The binder, a nanobody, covered a mostly helical face of the chaperone modulator CbpM from Gammaproteobacteria. This surface combined aromatic side chains, an arginine-rich helix with nearby leucines, and an N-terminal loop. All structures and binding effects described here were computed, not measured.

Target sequence: MADEFEVTFTVTEFCRYVGISHDELQEIVGLGVVEPKKTQTTEWCFDHEALCVVRRATQLHRELDLDWSGIAVALTLMGNIEQLRDENQRLRRQLRRFLTDRPAS

Starting nanobody: QVQLQESGGGLVQAGSSLRLACAATGSIFRLIMMGWYRQAPGKQRGMVAIINEDGIPLYADSVKGRFTISRDNAKNTVYLQMNSLKPEDTATYYCHAAVLEDYGGLIGDYDYWGQGTQVTVSS

Computed backbone of the complex, before any changes:
């Protein structure tokens, strides 16, 4: 494989790196915090984006003493906020161009 | 605010070794992860090796057994020892760091990238 863009990690590698158990990973997946990539086998694998998400989840778990359910809610809300902020910026840019490019507006 | 300074790139023959270094400086509360990514012309930037704050590494399959990532927490510096270099390793190598910063009691999680250092491996 010459293209490192598609790097994925096994469950064992992932858990070791982020510092969680297999049971915790199954709980985090079941709560929808991260989605494993589908393979042609029954084995889960995870990409770099999944590492970033679970890194944040583990940090919150450690620092805020939240259970995984609370972390799942927090991460979902943080993701929604980010999406809304990006959309707001995009809409504001479009509105600004409309107001500056169209004197009748 | 954090700056990443890369060094150690160059032009080498296939089979040679290089050692990259990247030092993080600035307002660092906690350095969660450092790593190396690379981008060859016409390709997307891909992970090469990363290392967490406990010193546990992850490697791309293409470099396992040839590259070793290590970290000096006292210097906030990450190293990439690249052995048995191949022409396929030719790329711009970018340092990456995930940093917690403390801004008046607010702790934020920030990602920083270096400017890149060129590694060219001739056959």
């Amino acid at each position: 494989m010459a293209d490192e863009f598609e790097v994925t990690f096994t469950v064992t590698e992932f858990c070791r790196y982020v510092g969680i158990s297999h049971d915790e990973l199954q709980e985090i997946v079941g709560l929808g915090v991260v989605e494993p990539k589908k393979t042609q086998t029954t084995e889960w694998c995870f990409d770099h984006e999944a590492l970033c998400v679970v890194r944040r989840a583990t940090q919150l778990h450690r620092e805020l003493d939240l259970d995984w359910s609370g972390i799942a809610v927090a991460l979902t809300l943080m993701g929604n906020i980010e999406q809304l902020r990006d959309e707001n910026q995009r809409l504001r840019r479009q509105l600004r161009r409309f107001l500056t490019d169209r004197p009748a507006s | 605010q954090v700056q990443l300074q890369e060094s150690g790139g160059g032009l080498v023959q296939a089979g040679s070794s290089l050692r990259l270094a990247c030092a993080a400086t600035g307002s660092i509360f906690r350095l969660i992860m450092m790593g190396w990514y690379r981008q060859a012309p016409g390709k997307q930037r891909g992970m090469v090796a990363i290392i967490n704050e406990d010193g546990i590494p992850l490697y791309a399959d293409s470099v396992k057994g040839r590259f070793t990532i290590s970290r000096d927490n006292a210097k906030n510096t990450v190293y990439l020892q690249m052995n048995s270099l191949k022409p396929e390793d030719t790329a711009t190598y970018y340092c990456h760091a995930a940093v917690l910063e403390d801004y008046g009691g607010l702790i934020g999680d920030y990602d920083y990238w270096g400017q890149g250092t060129q590694v060219t491996v001739s056959s």

Numbering is sequential along each chain, not by an antibody scheme. Substitutions are in the binder, and CbpM residues are marked as the target's. Each mutant was built on the current lead, initially the starting nanobody, and compared with it.

## Mutant 1: N52R/L58F

In CDR2, N52 lay against target Y17 and hydrogen-bonded to its backbone, while L58 touched target F9, E13, Y17 and L51. The pair seemed to hurt predicted binding badly, and no reliable complex emerged. Either larger side chain may have crowded the space around target Y17.

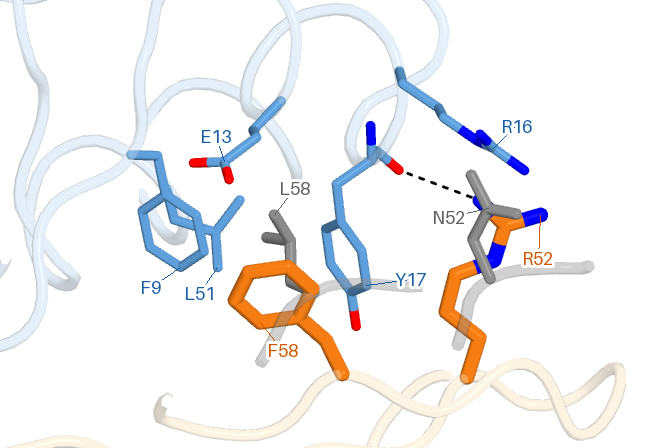
N52R/L58F near target F9, E13, R16, Y17 and L51, with old side chains gray, new ones orange and target residues blue. Throughout, dashed lines are the polar contacts of just the one model drawn; the discussion ignores those that don't recur across predictions.

## Mutant 2: D109K

D109, in CDR3, formed a salt bridge with target R55. The computed effect of lysine was strongly unfavorable, leaving no dependable pose. Reversing the charge probably turned attraction to the arginine into repulsion.

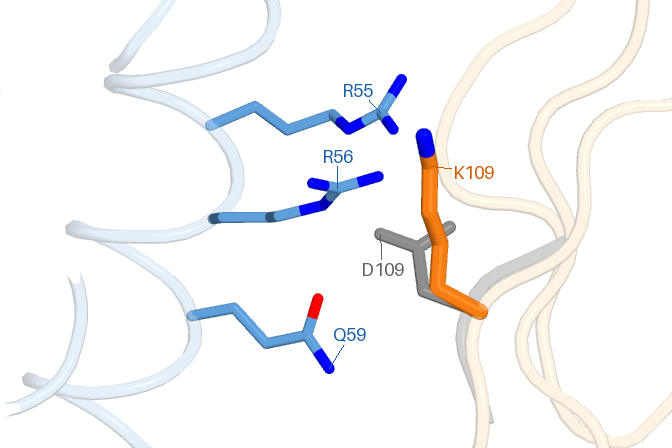
D109K laid onto the lead's pose, near target R55, R56 and Q59.

## Mutant 3: D109L

The same salt-bridging aspartate became leucine. The prediction was that this weakened binding greatly, again without a credible pose. Since a neutral residue also failed, this design apparently needed the acidic partner for target R55.

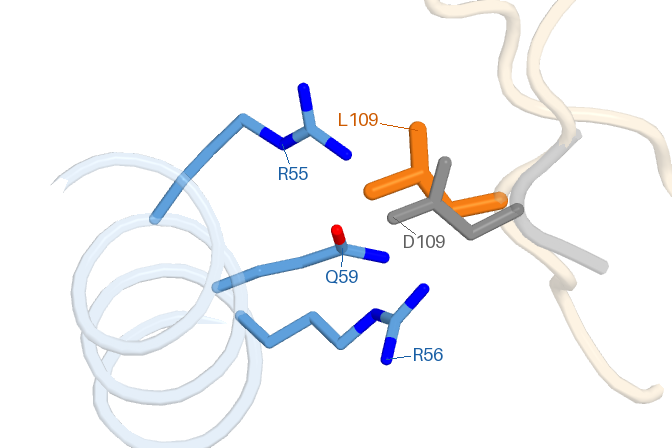
D109L laid onto the lead's pose, beside target R55, R56 and Q59.

## Mutant 4: M33E/L100V

M33 in CDR1 only grazed target Y17 and R55, and L100 in CDR3 rested on target Q59. Together the substitutions seemed to help modelled binding, and the mutant became the current lead. E33 hydrogen-bonded to target Y17 and formed a salt bridge with R55, while V100 made no lasting contact. A carboxylate linking two helices was the likelier cause, though it was not tested alone.

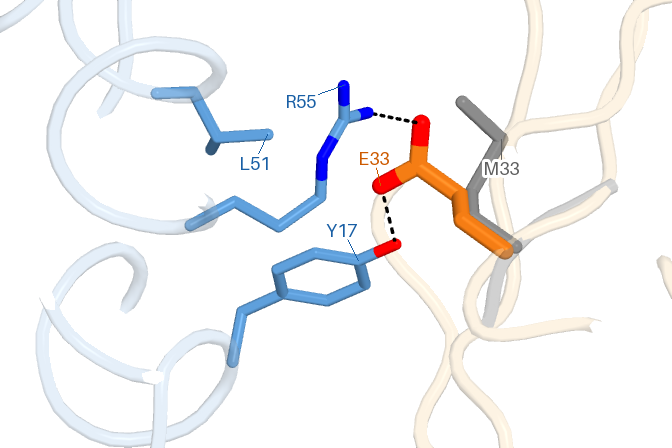
M33E with target Y17, L51 and R55.

## Mutant 5: I50R/I107L/D109Y

I50 in CDR2 touched target Y17. In CDR3, I107 lay on target L60 and L64, and D109 paired with target R55 and R56. The predicted effect was unfavorable. R50 hydrogen-bonded to target H48 but brought positive charge close to R55, and L107 lost its hold. Y109 reached target Q59 and E63, which perhaps could not make up for the lost salt bridges.

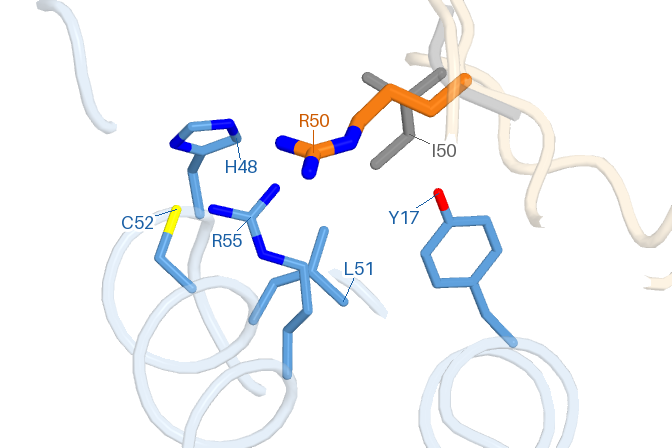
I50R among target Y17, H48, L51 and R55.

## Mutant 6: I107G/D109L

These substitutions removed I107's packing on target L60 and L64 and D109's salt bridges to target R55 and R56. The modelling suggested that they strengthened binding, and both were carried forward. Neither new residue made much contact, but binder L106 now reached target L64, while binder R30 lost its salt bridge to target E63. Glycine may have let the loop resettle. D109L, so damaging earlier, was perhaps tolerated because E33 now paired with target R55.

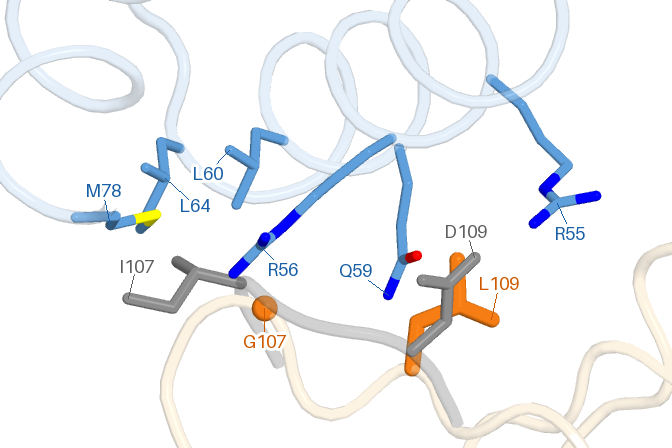
I107G/D109L near target R55, R56, L60 and L64.

## Mutant 7: L106I

L106 in CDR3 sat against target L64 and M78. Isoleucine seemed to help predicted binding and became part of the current lead. It retained only the contact with target L64, so the contacts did not explain the gain.

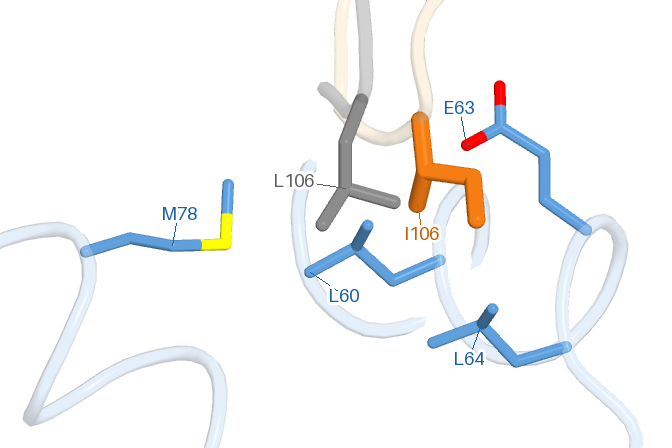
L106I beside target L60, E63, L64 and M78.

## Mutant 8: I32N

I32 in CDR1 leaned on target R55. The computed effect of asparagine was unfavorable. N32 kept that contact and added a hydrogen bond to target Q59, but binder R30, A98 and G107 lost contacts with target R62, R55 and R56, respectively. The new bond apparently did not improve the overall fit.

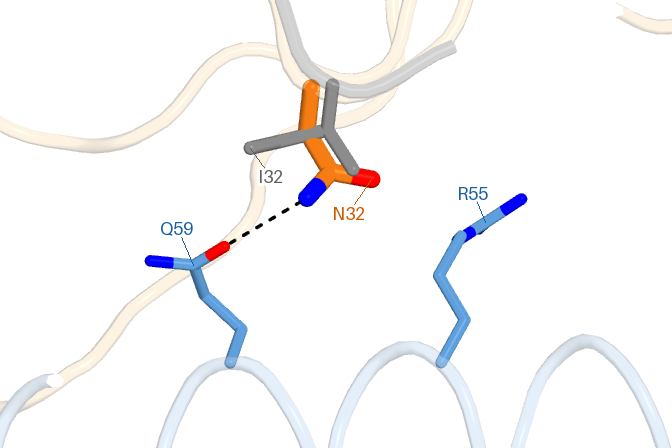
I32N with target R55 and Q59.

## Mutant 9: E33D/N52Y/L58Y

E33 bridged target Y17 and R55, N52 bonded to the backbone of target Y17, and L58 touched target F9, Y17 and L51. The prediction was that this trio weakened binding severely, and it gave no trustworthy pose. A shorter acid and two bulky rings all altered the surroundings of target Y17, and any could have contributed.

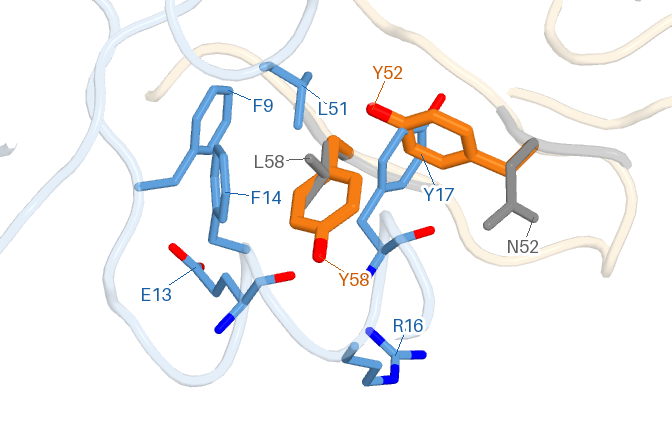
N52Y/L58Y laid onto the lead's pose, near target F9, E13, Y17 and L51.

## Mutant 10: N52Y

This time only N52, the backbone partner of target Y17, was replaced. Tyrosine seemed to hurt modelled binding badly, with no convincing complex. This substitution alone could account for the previous result, probably because a ring could neither fit nor reproduce the small amide's hydrogen bond.

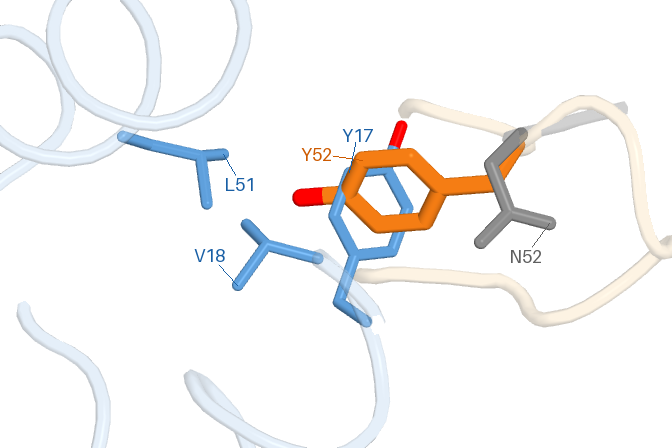
N52Y laid onto the lead's pose, beside target Y17, V18 and L51.

## Mutant 11: R30Y/I32Y/L58F

R30 in CDR1 lay against the like-charged target R62, I32 touched target R55, and L58 touched target F9, Y17 and L51. The predicted effect was strongly unfavorable. Y30 and Y32 hydrogen-bonded to target R62 and T58, respectively, and F58 reached target V7 and E13 but left L51. Framework M47 lost target F9 and H48, suggesting that the added bulk displaced existing packing.

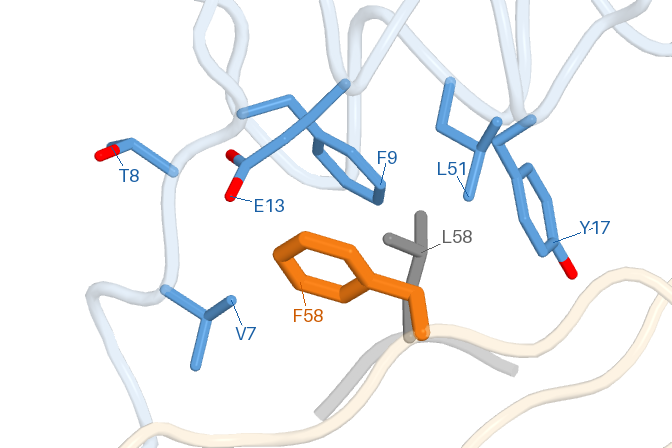
L58F among target V7, F9, E13, Y17 and L51.

## Mutant 12: L58V/G107D/L109W

L58 contacted target F9, Y17 and L51, G107 made backbone hydrogen bonds with target R56 and E63, and L109 rested on target R56. The modelling suggested that the trio weakened binding greatly. The pose shifted, V58 fell short of target L51, and D107 lost the backbone bonds, although W109 lay on target R55 and R56. Either loss may have mattered.

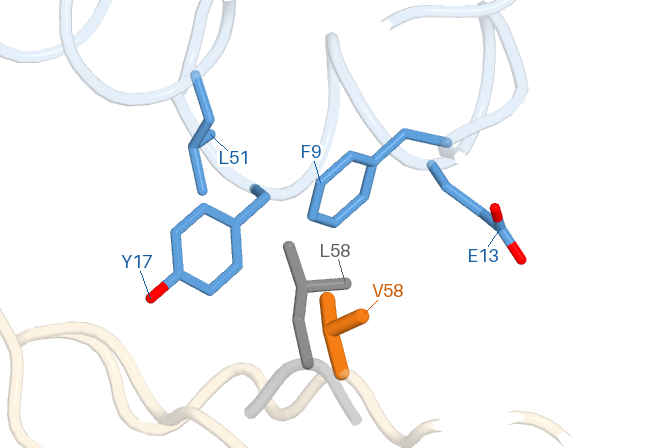
L58V with target F9, E13, Y17 and L51.

## Mutant 13: I50R/A98P

I50 touched target Y17, and A98 in CDR3 touched target R55. The pair seemed to hurt predicted binding. R50 hydrogen-bonded to target Y17, but P98 made no stable contact, and the binder moved, pulling R30 and I32 off the target's arginine-rich helix. Both I50R mutants fared worse, hinting that a long cation was unwelcome here, though neither isolated it.

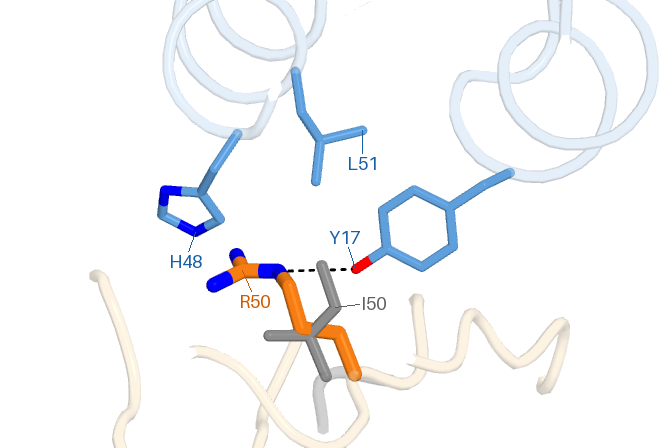
I50R near target Y17, H48 and L51.

## Mutant 14: R30F/I56F/Y59F

R30 lay against target R62, while in CDR2, I56 covered target R16 and Y17 and Y59 brushed target F9. The computed effect was roughly neutral, and the current lead stayed. F30 lost contact, whereas F56 and F59 kept their predecessors' partners. These positions seemed tolerant, unless opposing effects cancelled.

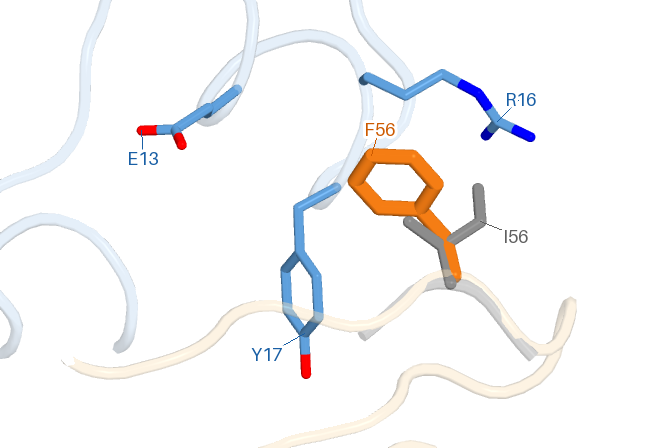
I56F beside target E13, R16 and Y17.

## Mutant 15: N52L/E53Q/G107N

N52 bonded to the backbone of target Y17, neighboring E53 skimmed target R62, and G107's backbone bonded to target R56 and E63. The prediction was that these substitutions weakened binding sharply, with no reliable pose. Leucine resembles asparagine in size but lacks its polar amide, so that bond may have mattered beyond fit. The other substitutions could also have contributed.

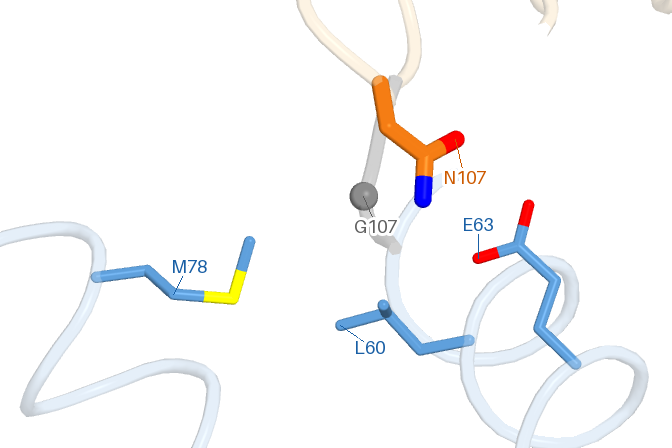
G107N laid onto the lead's pose, near target L60, E63 and M78.

## Mutant 16: L31I/I32N/G108L

I32 touched target R55, while L31 in CDR1 and G108 in CDR3 had no regular partners. The combination seemed to help modelled binding and became the current lead. I31 remained out of contact, N32 stayed on target R55, and L108 brushed target L60 and M78. Binder I106 gained target E63, L109 gained target Q59, and a G107 backbone bond moved from target R56 to Q59. Since I32N alone had been unfavorable, the gain probably depended on its companions, perhaps through a reseated CDR3.

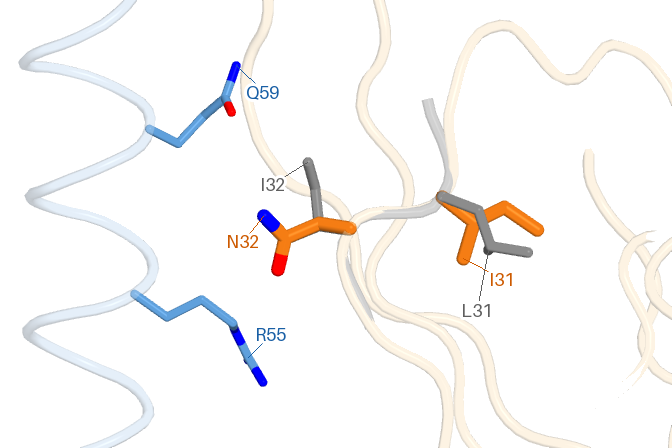
L31I/I32N with target R55 and Q59.

## Mutant 17: N32Y

N32 rested on target R55. The predicted effect of tyrosine was unfavorable. Y32 kept the contact, but the backbone of binder N52 lost a hydrogen bond to target Y17. The ring may have nudged CDR2 out of place.

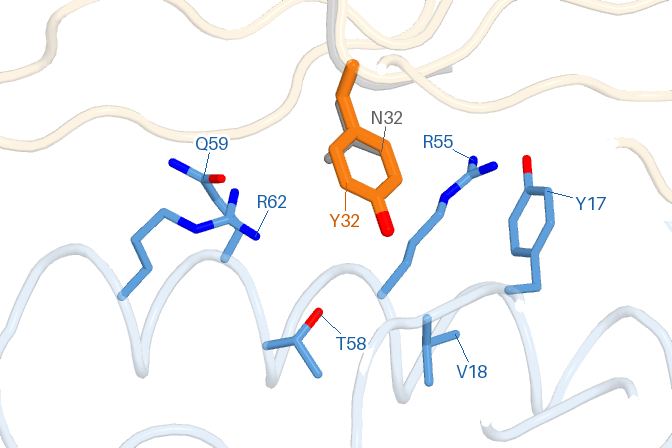
N32Y among target Y17, R55, T58, Q59 and R62.

## Mutant 18: V100S/L108S

In CDR3, V100 lightly touched target Q59, and L108 lightly touched target L60 and M78. The modelling suggested that the serines weakened binding greatly. Both only grazed target Q59, and in CDR1, R30 lost its hydrogen bond to target Q59, N32 its packing on R55, and E33 its packing on Y17. The hydrophobic residues may have supported the loops' shape despite touching little of the target.

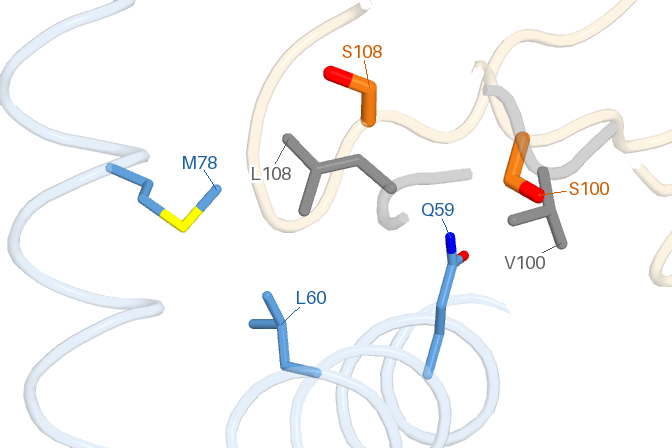
V100S/L108S near target Q59, L60 and M78.

## What the target wants

Mutant 16 was the best design, carrying L31I/I32N/M33E/L100V/L106I/I107G/G108L/D109L. Its predicted binding was far better than the start's, with a confidently modelled interface.

Final sequence: QVQLQESGGGLVQAGSSLRLACAATGSIFRINEMGWYRQAPGKQRGMVAIINEDGIPLYADSVKGRFTISRDNAKNTVYLQMNSLKPEDTATYYCHAAVVEDYGGIGLLYDYWGQGTQVTVSS

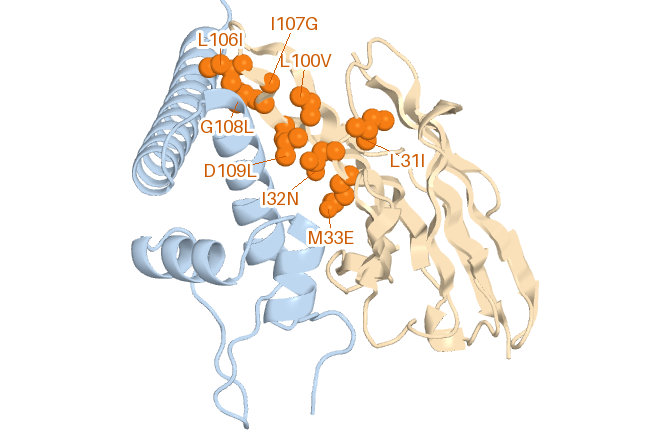
The final complex, with the target pale blue, the binder pale orange and side chains that differ from the start as orange spheres.

The predictions favored a close fit around target Y17: asparagine at binder position 52 for the backbone bond, glutamate at 33 to link target Y17 and R55, and medium aliphatic residues at 50 and 58. N52 had the most direct support, as the others were changed only in combinations. Framework Y37 and M47 covered target H48, with M47 also reaching V7 and F9, and binder K64 paired with target E13, though none of these was varied.

Along the target's arginine-rich helix, the predictions favored acidic partners, with binder E33 and D111 pairing with target R55 and binder E53 with target R62. In CDR3 they favored glycine at 107 for backbone hydrogen bonds, isoleucine at 106 against target L64, and hydrophobic residues at 100, 108 and 109. They argued against replacing N52, resizing L58, putting tyrosine at 32, adding positive charge near target R55, or removing the acid at 109 without another in place at 33.